# An antibody Fv against the small subunit of phosphomevalonate dehydratase

The starting design is an antibody Fv that rests loops from both chains on the phosphomevalonate dehydratase small subunit of Methanococcoides burtonii. All structures here are computed, so read every binding effect as a prediction rather than a measurement.

Target: MVTIKIECRTIARGVAEGEVLLSEDALSFLGNVDPKTGVVVDPGHAIYGECIRDKILVFPHGKGSTVGSYVIYQLKKNNVSPAAMINIDSEPIVAVGAIISDIPLVDRLDKDPFTIFKNGDRVKVDSTSGFVELMDR

Starting design: VH: QVQLVQSGAEVKKPGASVKVSCKASGYTFTSFYLHWVRQAPGQGLEWMGRIAAYSGRTKYAPRLQDRVTMTRDTSTSTVYMELSSLRSEDTAVYYCAREVLLVQIYWGQGTTVTVSS VL: DVVMTQSPLSLPVTLGQPASISCKSSQSFLYENGLRSLNWFQQRPGQSPRRLIYEASKRASGVPDRFSGSGSGTDFTLKISRVEAEDVGVYYCMQNLQTYETFGQGTRLEIK

In silico complex, binder last:
């Protein structure tokens, strides 16, 4: 198995593994994601119709209302949250949501996540230790 | 479609500075790192550095880090590369590029910078 | 700094014949995870470079199967099984094992 380790900054501690779902669009959790299902419901969004449940969700940053932190918490309570999140650079809404929901979150990867990952890649996020592993499929 | 459009050619004297722009379109500017690569006449490619468009965070080639500054303006989707204390050896074509490791690389058209006394 | 050294620097080839380009790294890509850091690029005359090979041996999208890459450790090879006229240009290996990138000097492929 070929594994690549990428150093990153820890935002919310934890360890999780799953399949990558890449979103080139920023996410507004209040407006883009149904908290009951984990499905992206905004037809204009790059990942419209995808379910974020148990994914390693990669997106550049959050946007929109500070209520978005609460929506992330609702996703966790409804068992439809991502397994972990990766940002280019995190902003406070997503950072707070990840922390209060115990969802691992990292950012500032040493390699551009949109260049090194593709959908379906299996990735381990070790936010506690500050690295991400791309695993051979 | 992804486009990277660079500013025009520059002629500079030794000791001056040059600032080259790269305007991005056709993709979400803040989602990607943008790189600068130069090519001196008759020479190979030299990586200069990269910038994370969202935060402005940079990494530079060790040989150039004392002289290069990269910035961006998210409101215009534009990245800038400034090289100071120019020498004749800095005469080159300067490219911006969006690297996609598993798909392809999008390159700007190149900006010729000539340093001569 | 990681230095990438290519040979030959000039490679005249007869149409239809194979070509082989070597790339040596000053630091070893000893681990499996380093293979994603080795790339091959082609720059046709008057054009920007394009990626041919990533992860030492994987062809980028749209690259003909006559191109292949191999190698490990410090020694890497790009091969063209049958050179065609459109293959004229300069070929570069590139590493991004560190957070910075380094290109080889280039190998100029010409039809003789």
């Amino acid at each position: 198995m070929v594994t690549i380790k990428i150093e990153c900054r820890t935002i919310a501690r934890g360890v999780a593994e799953g399949e990558v779902l890449l979103s080139e669009d920023a996410l507004s959790f209040l407006g883009n994601v149904d908290p009951k299902t984990g499905v992206v419901v905004d037809p204009g969004h790059a990942i419209y119709g995808e379910c974020i449940r148990d994914k390693i969700l990669v997106f550049p940053h959050g946007k929109g209302s500070t209520v978005g932190s609460y929506v992330i918490y609702q996703l966790k309570k409804n068992n439809v949250s991502p397994a972990a999140m990766i940002n280019i650079d995190s902003e406070p809404i997503v950072a707070v949501g990840a922390i209060i929901s115990d969802i691992p979150l990292v950012d500032r990867l040493d390699k551009d996540p949109f260049t090194i990952f593709k959908n379906g890649d299996r990735v381990k996020v070790d936010s506690t230790s500050g690295f991400v592993e791309l695993m051979d499929r | 479609q992804v486009q990277l459009v660079q500013s025009g050619a520059e002629v500079k004297k030794p000791g001056a500075s040059v600032k080259v722009s790269c305007k991005a379109s056709g993709y979400t500017f803040t989602s990607f790192y943008l790189h600068w690569v130069r090519q001196a006449p008759g020479q190979g490619l030299e990586w200069m550095g990269r910038i994370a468009a969202y935060s402005g965070r940079t990494k530079y080639a060790p040989r150039l880090q004392d002289r290069v500054t990269m910035t961006r303006d998210t409101s215009t989707s534009t990245v800038y590369m400034e090289l100071s204390s120019l020498r004749s050896e800095d005469t080159a074509v300067y490219y911006c590029a969006r690297e996609v490791l598993l798909v392809q690389i999008y390159w700007g058209q190149g900006t010729t910078v000539t340093v001569s006394s | 700094d990681v230095v990438m050294t290519q040979s030959p620097l000039s490679l005249p080839v007869t149409l239809g014949q194979p070509a082989s380009i070597s790339c040596k790294s000053s630091q070893s890509f000893l681990y499996e995870n380093g293979l994603r850091s080795l790339n091959w690029f082609q720059q046709r005359p008057g054009q920007s470079p394009r990626r041919l090979i990533y992860e030492a041996s994987k062809r980028a999208s749209g690259v003909p199967d006559r191109f292949s890459g191999s190698g490990s450790g410090t020694d890497f090879t790009l091969k063209i099984s049958r050179v065609e006229a459109e293959d004229v240009g300069v070929y570069y290996c590139m590493q991004n094992l560190q957070t910075y990138e380094t290109f080889g000097q280039g190998t100029r492929l010409e039809i003789k």

Numbering is sequential along each chain, and binder residues are marked heavy or light. Heavy Tyr33 lies against target Ile88 and Asp112, while heavy Ser55 and Arg57 both bond to target Asp89. In CDR-H3, heavy Leu101 and Leu102 cover target Thr115, Ile116 and Lys118. CDR-L1 meets the target's N-terminal strand, and CDR-L3 meets target Asp110 and Lys111.

## The rim and the light-chain loops

Q: How would you characterise the impact of heavy Gln104Arg with light Lys58Thr on the bound state?

A: The modelled bound state is stabilised, and this becomes the current lead. Neither position holds a consistent contact before or after. Elsewhere, heavy Leu101 reaches target Leu22, while CDR-L1 gives up packing against target Thr3 and Leu134. The benefit may be indirect, since the contacts do not explain it.

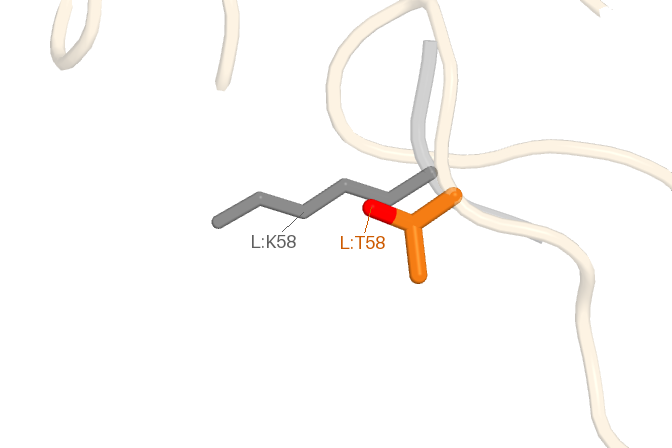
Light Lys58Thr, with the old binder laid onto the new pose, the old side chain gray and the new one orange; target residues, otherwise blue, are too distant to draw. Throughout, dashed lines are the polar contacts of just the one model drawn; the text follows the consensus of the predictions, so the two can differ.

Q: With heavy Thr30His and light Gly34Trp, would the binder hold the target more firmly?

A: No, less firmly by prediction, and the current lead stays. Heavy Thr30 only grazes target Pro60 and His61, as light Gly34 does target Ile4. The edited binder cannot be placed reliably. Two bulky rings may be hard to accommodate, but no new contacts are available to test that idea.

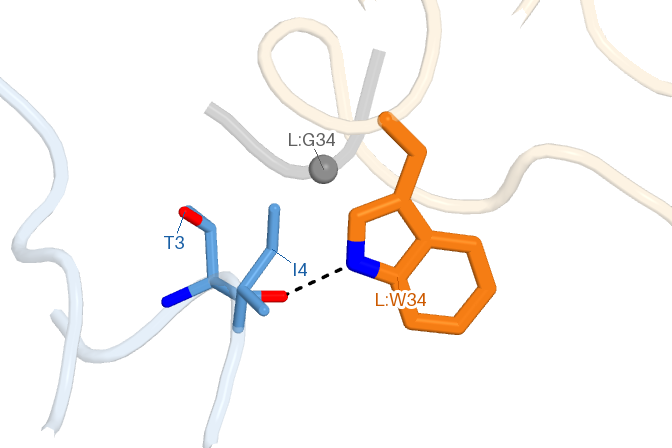
Light Gly34Trp, with target Thr3 and Ile4.

Q: What is the expected binding outcome of heavy Arg104Lys with light Leu97Glu?

A: Binding is expected to diminish, so neither edit is kept. Heavy position 104 still lacks a regular partner, and light position 97 keeps its backbone hydrogen bond to target Lys111, with no added salt bridge from the glutamate. Heavy Ser31 leaves target Pro60 and CDR-H3 rearranges its packing, but no clear cause emerges.

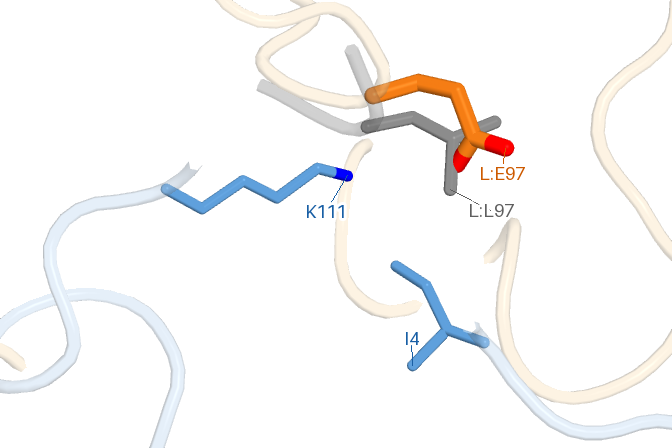
Light Leu97Glu, with target Ile4 and Lys111.

## Around the target's short helix

Q: How do heavy Phe32Gly and Leu101Thr affect the bound state?

A: They are predicted to stabilise it, and both enter the current lead. Heavy Phe32 packs against target Glu24 and Phe114, whereas glycine merely brushes target Ile88. Heavy Leu101 touches target Leu22 and shares a backbone hydrogen bond with target Phe114, whereas threonine makes only faint contacts. Heavy Thr30 gains packing against target His61. Smaller side chains may let the loops settle better, though the local contacts alone would suggest a loss.

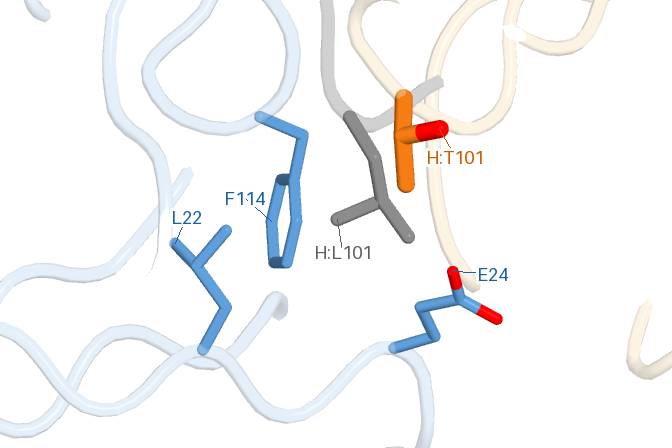
Heavy Leu101Thr, with target Leu22, Glu24 and Phe114.

Q: Would light Ser37Asn and Gln98Asp give a firmer hold?

A: No, the computed hold is about as firm as before, and the current lead stands. Light position 37 remains at the fringe of target Ile116, and light Asp98 hardly engages target Lys111 despite their opposite charges. Heavy Arg104 gains a salt bridge to target Glu24, while light Asn33 loses a hydrogen bond to the backbone of target Leu134. Such exchanges may cancel.

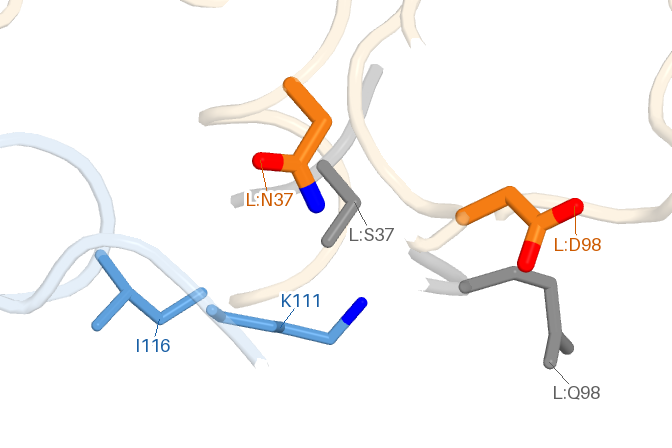
Light Ser37Asn and Gln98Asp, with target Lys111 and Ile116.

Q: What should we expect from heavy Glu99Tyr, Val100Leu and Leu102Ile together with light Ser37Asn?

A: Improved binding is predicted, and all four edits carry forward. Heavy positions 99 and 100 keep their respective partners, target Thr115 and Glu24, and light Asn37 stays peripheral. Heavy position 102 remains against target Thr115 but trades packing with target Lys118 for a main-chain hydrogen bond with target Phe114. Heavy Arg104 pairs with target Glu24, and heavy Arg50 bonds to the backbone of target Asp110. Better backbone alignment may help, as may removing an acid near an acidic target loop, but no edit is isolated.

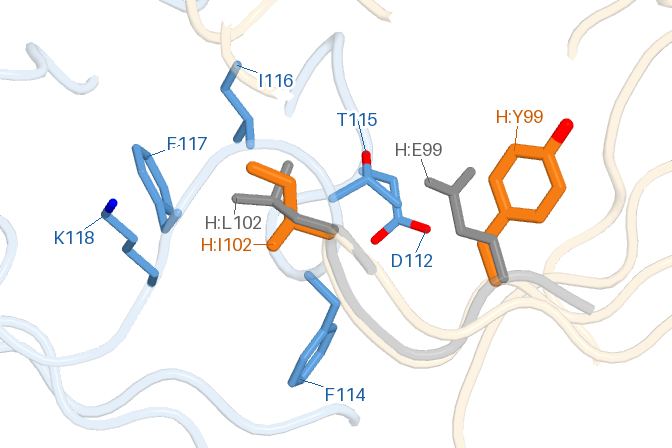
Heavy Leu102Ile and Glu99Tyr, with target Asp112 and Phe114 through Lys118.

## CDR-L1 and the target's terminal strands

Q: What do light Asn33Ala, Gly34Glu and Gln98Asp do to the bound state?

A: It is slightly stabilised in the model, making this the current lead. Light Ala33 keeps the asparagine's packing against target Leu134 but cannot supply its hydrogen bond. Light Glu34 takes over contact with target Ile4, and light Asp98 still only skims target Lys111. Heavy Ile102 reaches target Lys118 and light Asn37 bonds to the backbone of target Thr115, perhaps just outweighing the losses.

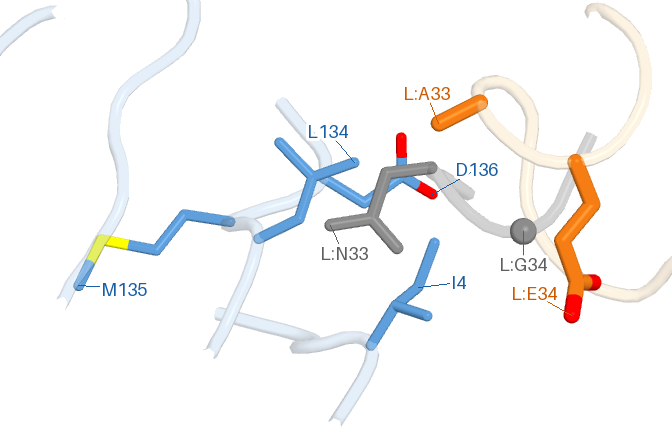
Light Asn33Ala and Gly34Glu, with target Ile4, Leu134, Met135 and Asp136.

## Around target Ile88 and Asp89

Q: Would the binder grip more firmly with heavy Arg57Glu and light Asn37Gln?

A: No, the predicted grip is slightly weaker, and both edits are dropped. Heavy Arg57 forms a salt bridge with target Asp89 and a hydrogen bond to the backbone of target Ile88. Glutamate loses both, retaining only packing against target Arg108. Light Gln37 exchanges the bond to target Thr115 for contact with target Ile116. A new salt bridge from heavy Lys59 to target Asp110 may soften the cost.

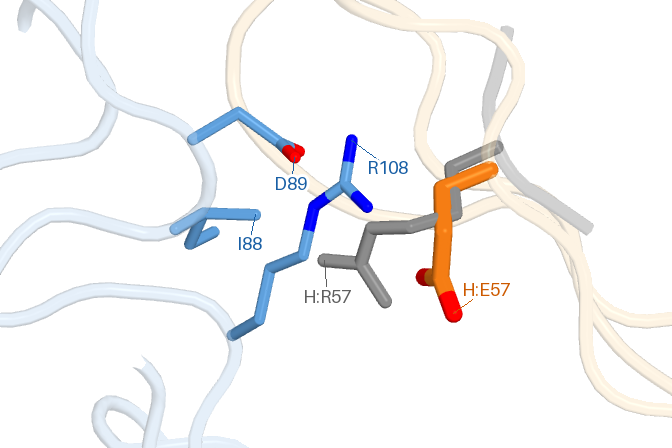
Heavy Arg57Glu, with target Ile88, Asp89 and Arg108.

Q: What binding outcome is expected for heavy Ser55Lys with light Asn96Tyr?

A: Predicted binding is about unchanged, and the current lead remains. The lysine touches target Asp89 but loses serine's hydrogen bond without forming a salt bridge. The tyrosine turns a marginal contact into packing against target Asp112 and Thr115. That gain may be offset as heavy Ile102 loses its contacts.

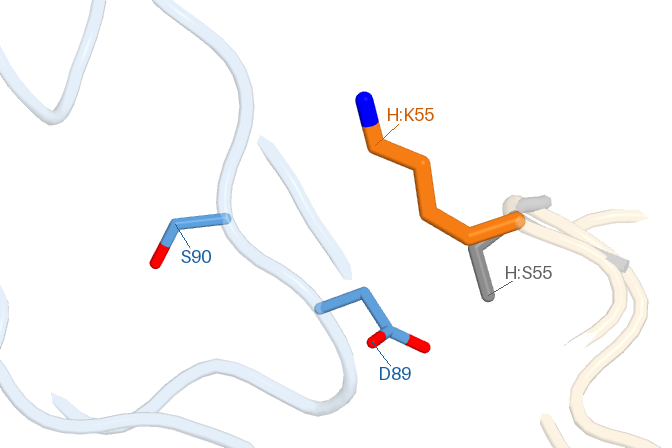
Heavy Ser55Lys, with target Asp89 and Ser90.

Q: How does the bound state respond to heavy Ser31Ile and Tyr33Arg plus light Leu97Ser?

A: It is predicted to be greatly destabilised, and the edits are discarded. Beforehand, heavy Ser31 touches target Pro60, heavy Tyr33 covers target Ile88 and Asp112, and light Leu97 bonds through its backbone to target Lys111. Afterwards, no dependable pose emerges. A charged side chain plausibly suits the nonpolar isoleucine less than an aromatic ring does, but any of the edits could contribute.

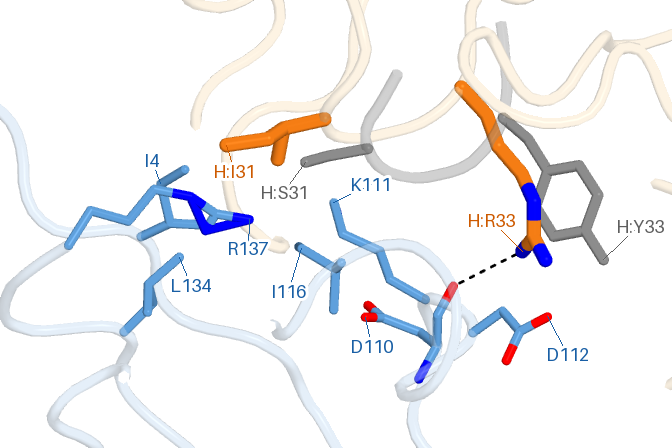
Heavy Ser31Ile and Tyr33Arg, with the old binder laid onto the new pose and target residues including Asp110, Lys111, Asp112 and Ile116.

Q: Given heavy Tyr33Trp and light Ala33His, would the hold be firmer?

A: No, the modelled hold is far weaker, so the current lead stays. Tryptophan keeps the tyrosine's partners and adds target Pro113. Histidine extends beyond target Leu134 to Ile4 and Asp136. However, heavy Arg57 and light Asn37 lose their hydrogen bonds to the target backbone, and heavy Ile102 leaves target Lys118. The larger rings may gain local contact at the expense of the overall fit.

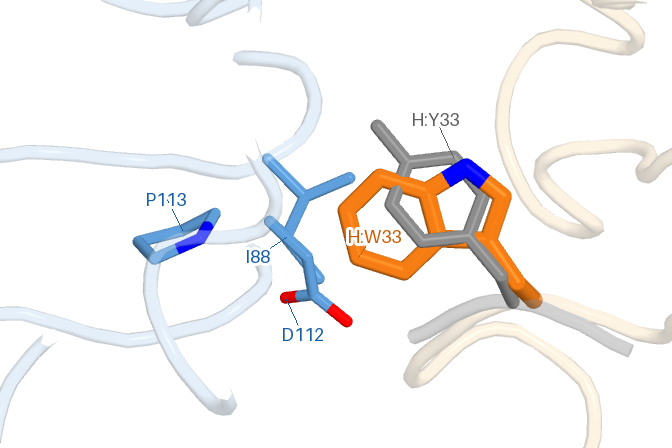
Heavy Tyr33Trp, with target Ile88, Asp112 and Pro113.

Q: What is expected when heavy Arg57Glu accompanies light Glu32Ser?

A: Diminished binding is predicted, and neither edit survives. Heavy Glu57 now forms a salt bridge with target Arg108, but faces like charge at target Asp89, the arginine's former partner. Light Ser32 replaces an acid near target Asp136 with hydrogen bonds, which looks favourable. The new repulsion may outweigh that, together with the loss of the bridge from heavy Arg104 to target Glu24.

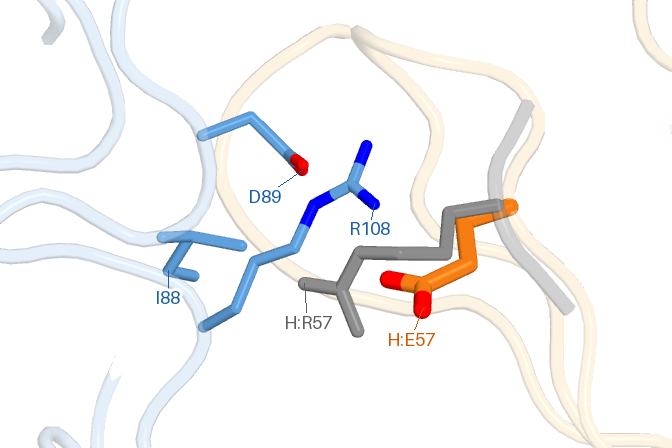
Heavy Arg57Glu, with target Ile88, Asp89 and Arg108.

## The helix and its flanking patches

Q: How would you describe the effect of light Ala33Ile and Asn37Ser on the bound state?

A: Its computed stability is essentially unaltered, and the current lead is retained. Isoleucine adds target Ile4 and Asp136 to alanine's contact with target Leu134. The shorter serine loses the bond to target Thr115, and heavy Arg104 parts from target Glu24. Added packing and lost polar contacts may balance.

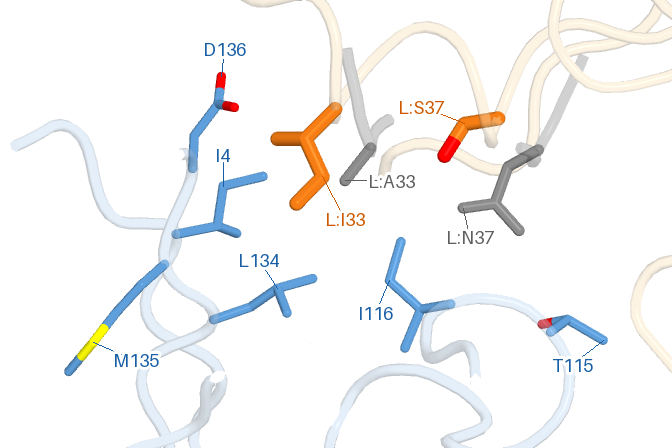
Light Ala33Ile and Asn37Ser, with target Ile4, Thr115, Ile116 and Leu134 through Asp136.

Q: Would heavy Thr30Tyr, Ser31Val and Gly32Asp tighten the hold?

A: No, they are predicted to loosen it and are set aside. Heavy Thr30 engages target His61 through both side chain and backbone, whereas tyrosine keeps only the backbone bond. Valine scarcely reaches serine's partner, target Pro60, and aspartate finds no lasting contact. Heavy Tyr33 also leaves target Asp112, and heavy Ile102 leaves target Phe114 and Thr115, suggesting that the disturbance spreads.

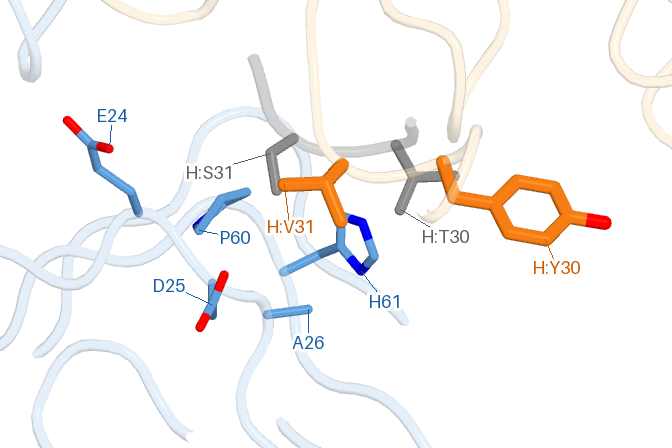
Heavy Ser31Val and Thr30Tyr, with target Glu24 through Ala26, Pro60 and His61.

Q: What binding outcome should follow heavy Ile102Met with light Ala33Ile?

A: Binding is expected to stay about the same, and the current lead stands. Methionine preserves the main-chain bond with target Phe114 and adds packing against target Ile116 and Phe117. Light Ile33 also touches more of the target, while light Asn37 loses its bond to target Thr115. Broader contact brings no evident predicted benefit here.

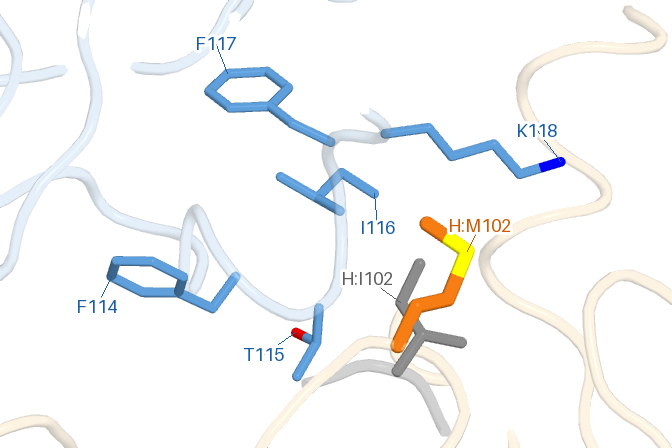
Heavy Ile102Met, with target Phe114 through Lys118.

Q: What impact do light Leu35Lys and Thr99Leu have on the bound state?

A: It is predicted to be slightly stabilised, and both edits join the current lead. Light position 35 has no consistent partner in either form. Light Leu99 rests against target Asp110, which threonine only grazes, and heavy Thr28 gains a hydrogen bond to target Asp25. Either contact could help, as could the added positive charge.

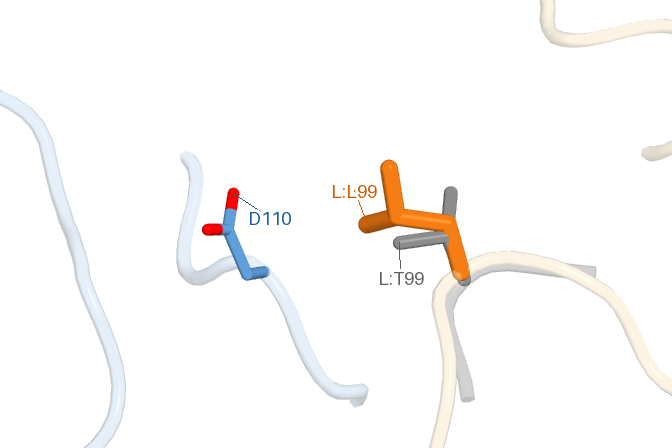
Light Thr99Leu, with target Asp110.

Q: With heavy Thr28Ser, Ser31Gly and Arg57Glu plus light Asp98Gln, would the binder hold on more firmly?

A: No, about as firmly as before in the model, so none is kept. Heavy Ser28 touches target Asp25 without threonine's hydrogen bond, heavy Gly31 retains only glancing contacts, and heavy Glu57 leaves target Asp89 and Arg108. Light position 98 stays marginal. Compensation may come from light Glu32, which gains a salt bridge with target Arg137 and a backbone hydrogen bond to target Asp136.

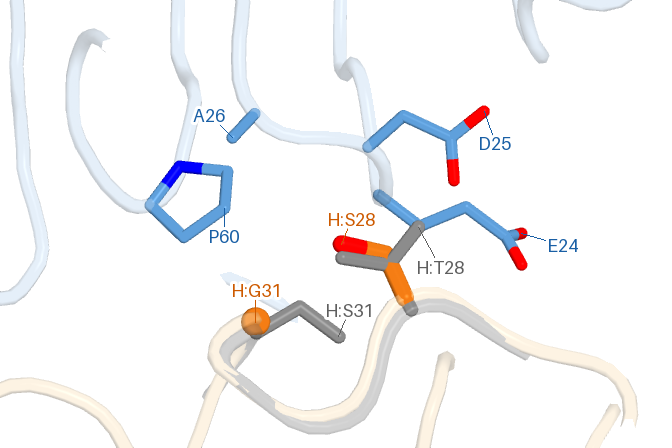
Heavy Ser31Gly and Thr28Ser, with target Glu24 through Ala26 and Pro60.

Q: What is the expected result of heavy Thr28Ile and Ile102Val?

A: Predicted binding diminishes, and the current lead stays. Heavy Ile28 lacks the hydroxyl to bond with target Asp25. Heavy Val102 keeps contact with target Thr115 but loses target Lys118 and the main-chain bond with target Phe114. Both losses are plausible causes, and this trial cannot separate them.

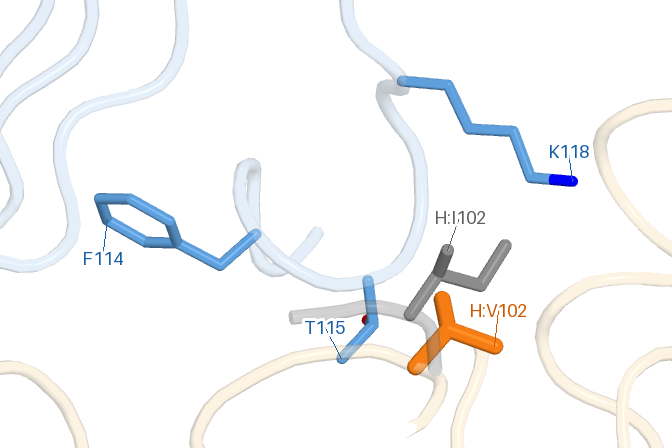
Heavy Ile102Val, with target Phe114, Thr115 and Lys118.

## The whole interface

The best design overall is the one completed by light Leu35Lys and Thr99Leu. It also carries heavy Phe32Gly, Glu99Tyr, Val100Leu, Leu101Thr, Leu102Ile and Gln104Arg, with light Asn33Ala, Gly34Glu, Ser37Asn, Lys58Thr and Gln98Asp. Its interface is confidently modelled, and its predicted binding is far better than the starting design's.

Final design: VH: QVQLVQSGAEVKKPGASVKVSCKASGYTFTSGYLHWVRQAPGQGLEWMGRIAAYSGRTKYAPRLQDRVTMTRDTSTSTVYMELSSLRSEDTAVYYCARYLTIVRIYWGQGTTVTVSS VL: DVVMTQSPLSLPVTLGQPASISCKSSQSFLYEAEKRNLNWFQQRPGQSPRRLIYEASTRASGVPDRFSGSGSGTDFTLKISRVEAEDVGVYYCMQNLDLYETFGQGTRLEIK

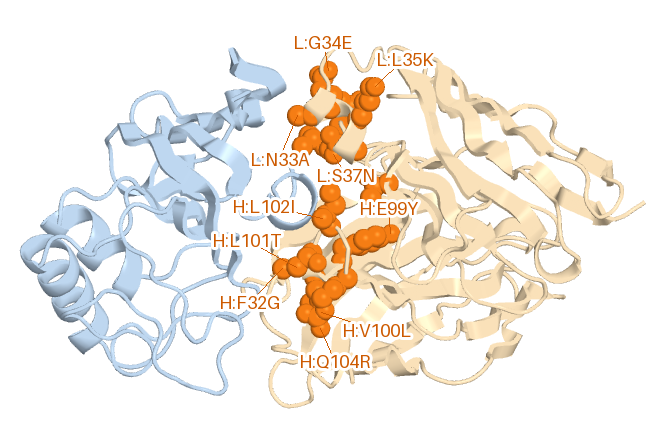
The final complex, with the target pale blue, the binder pale orange and side chains that differ from the start as orange spheres.

The predictions favour tyrosine at heavy 33, against target Ile88 and Asp112. At heavy 102 they favour isoleucine, with methionine tolerated, lying along target Thr115 and Lys118 while its backbone bonds to target Phe114. Small hydroxyl side chains suit heavy 28, 30 and 55, which bond to target Asp25, His61 and Asp89 respectively, and small residues suit heavy 31 and 32.

The favoured design also matches charges. Heavy Arg57 and Arg104 pair with target Asp89 and Glu24, while light Arg36 and Glu55 pair with target Asp121 and Lys118. Alanine suffices at light 33 against target Leu134, and leucines at light 97 and 99 pack against target Lys111 and Asp110.

Because edits come in groups, the cautions are inferences. The predictions argue most strongly against replacing heavy Tyr33, and also against crowding CDR-H1 or shortening heavy Ile102. Glutamate at heavy 57 appears only in designs that at best break even. Above all, they favour preserving the existing fit and hydrogen bonds over adding bulk merely to touch more of the target.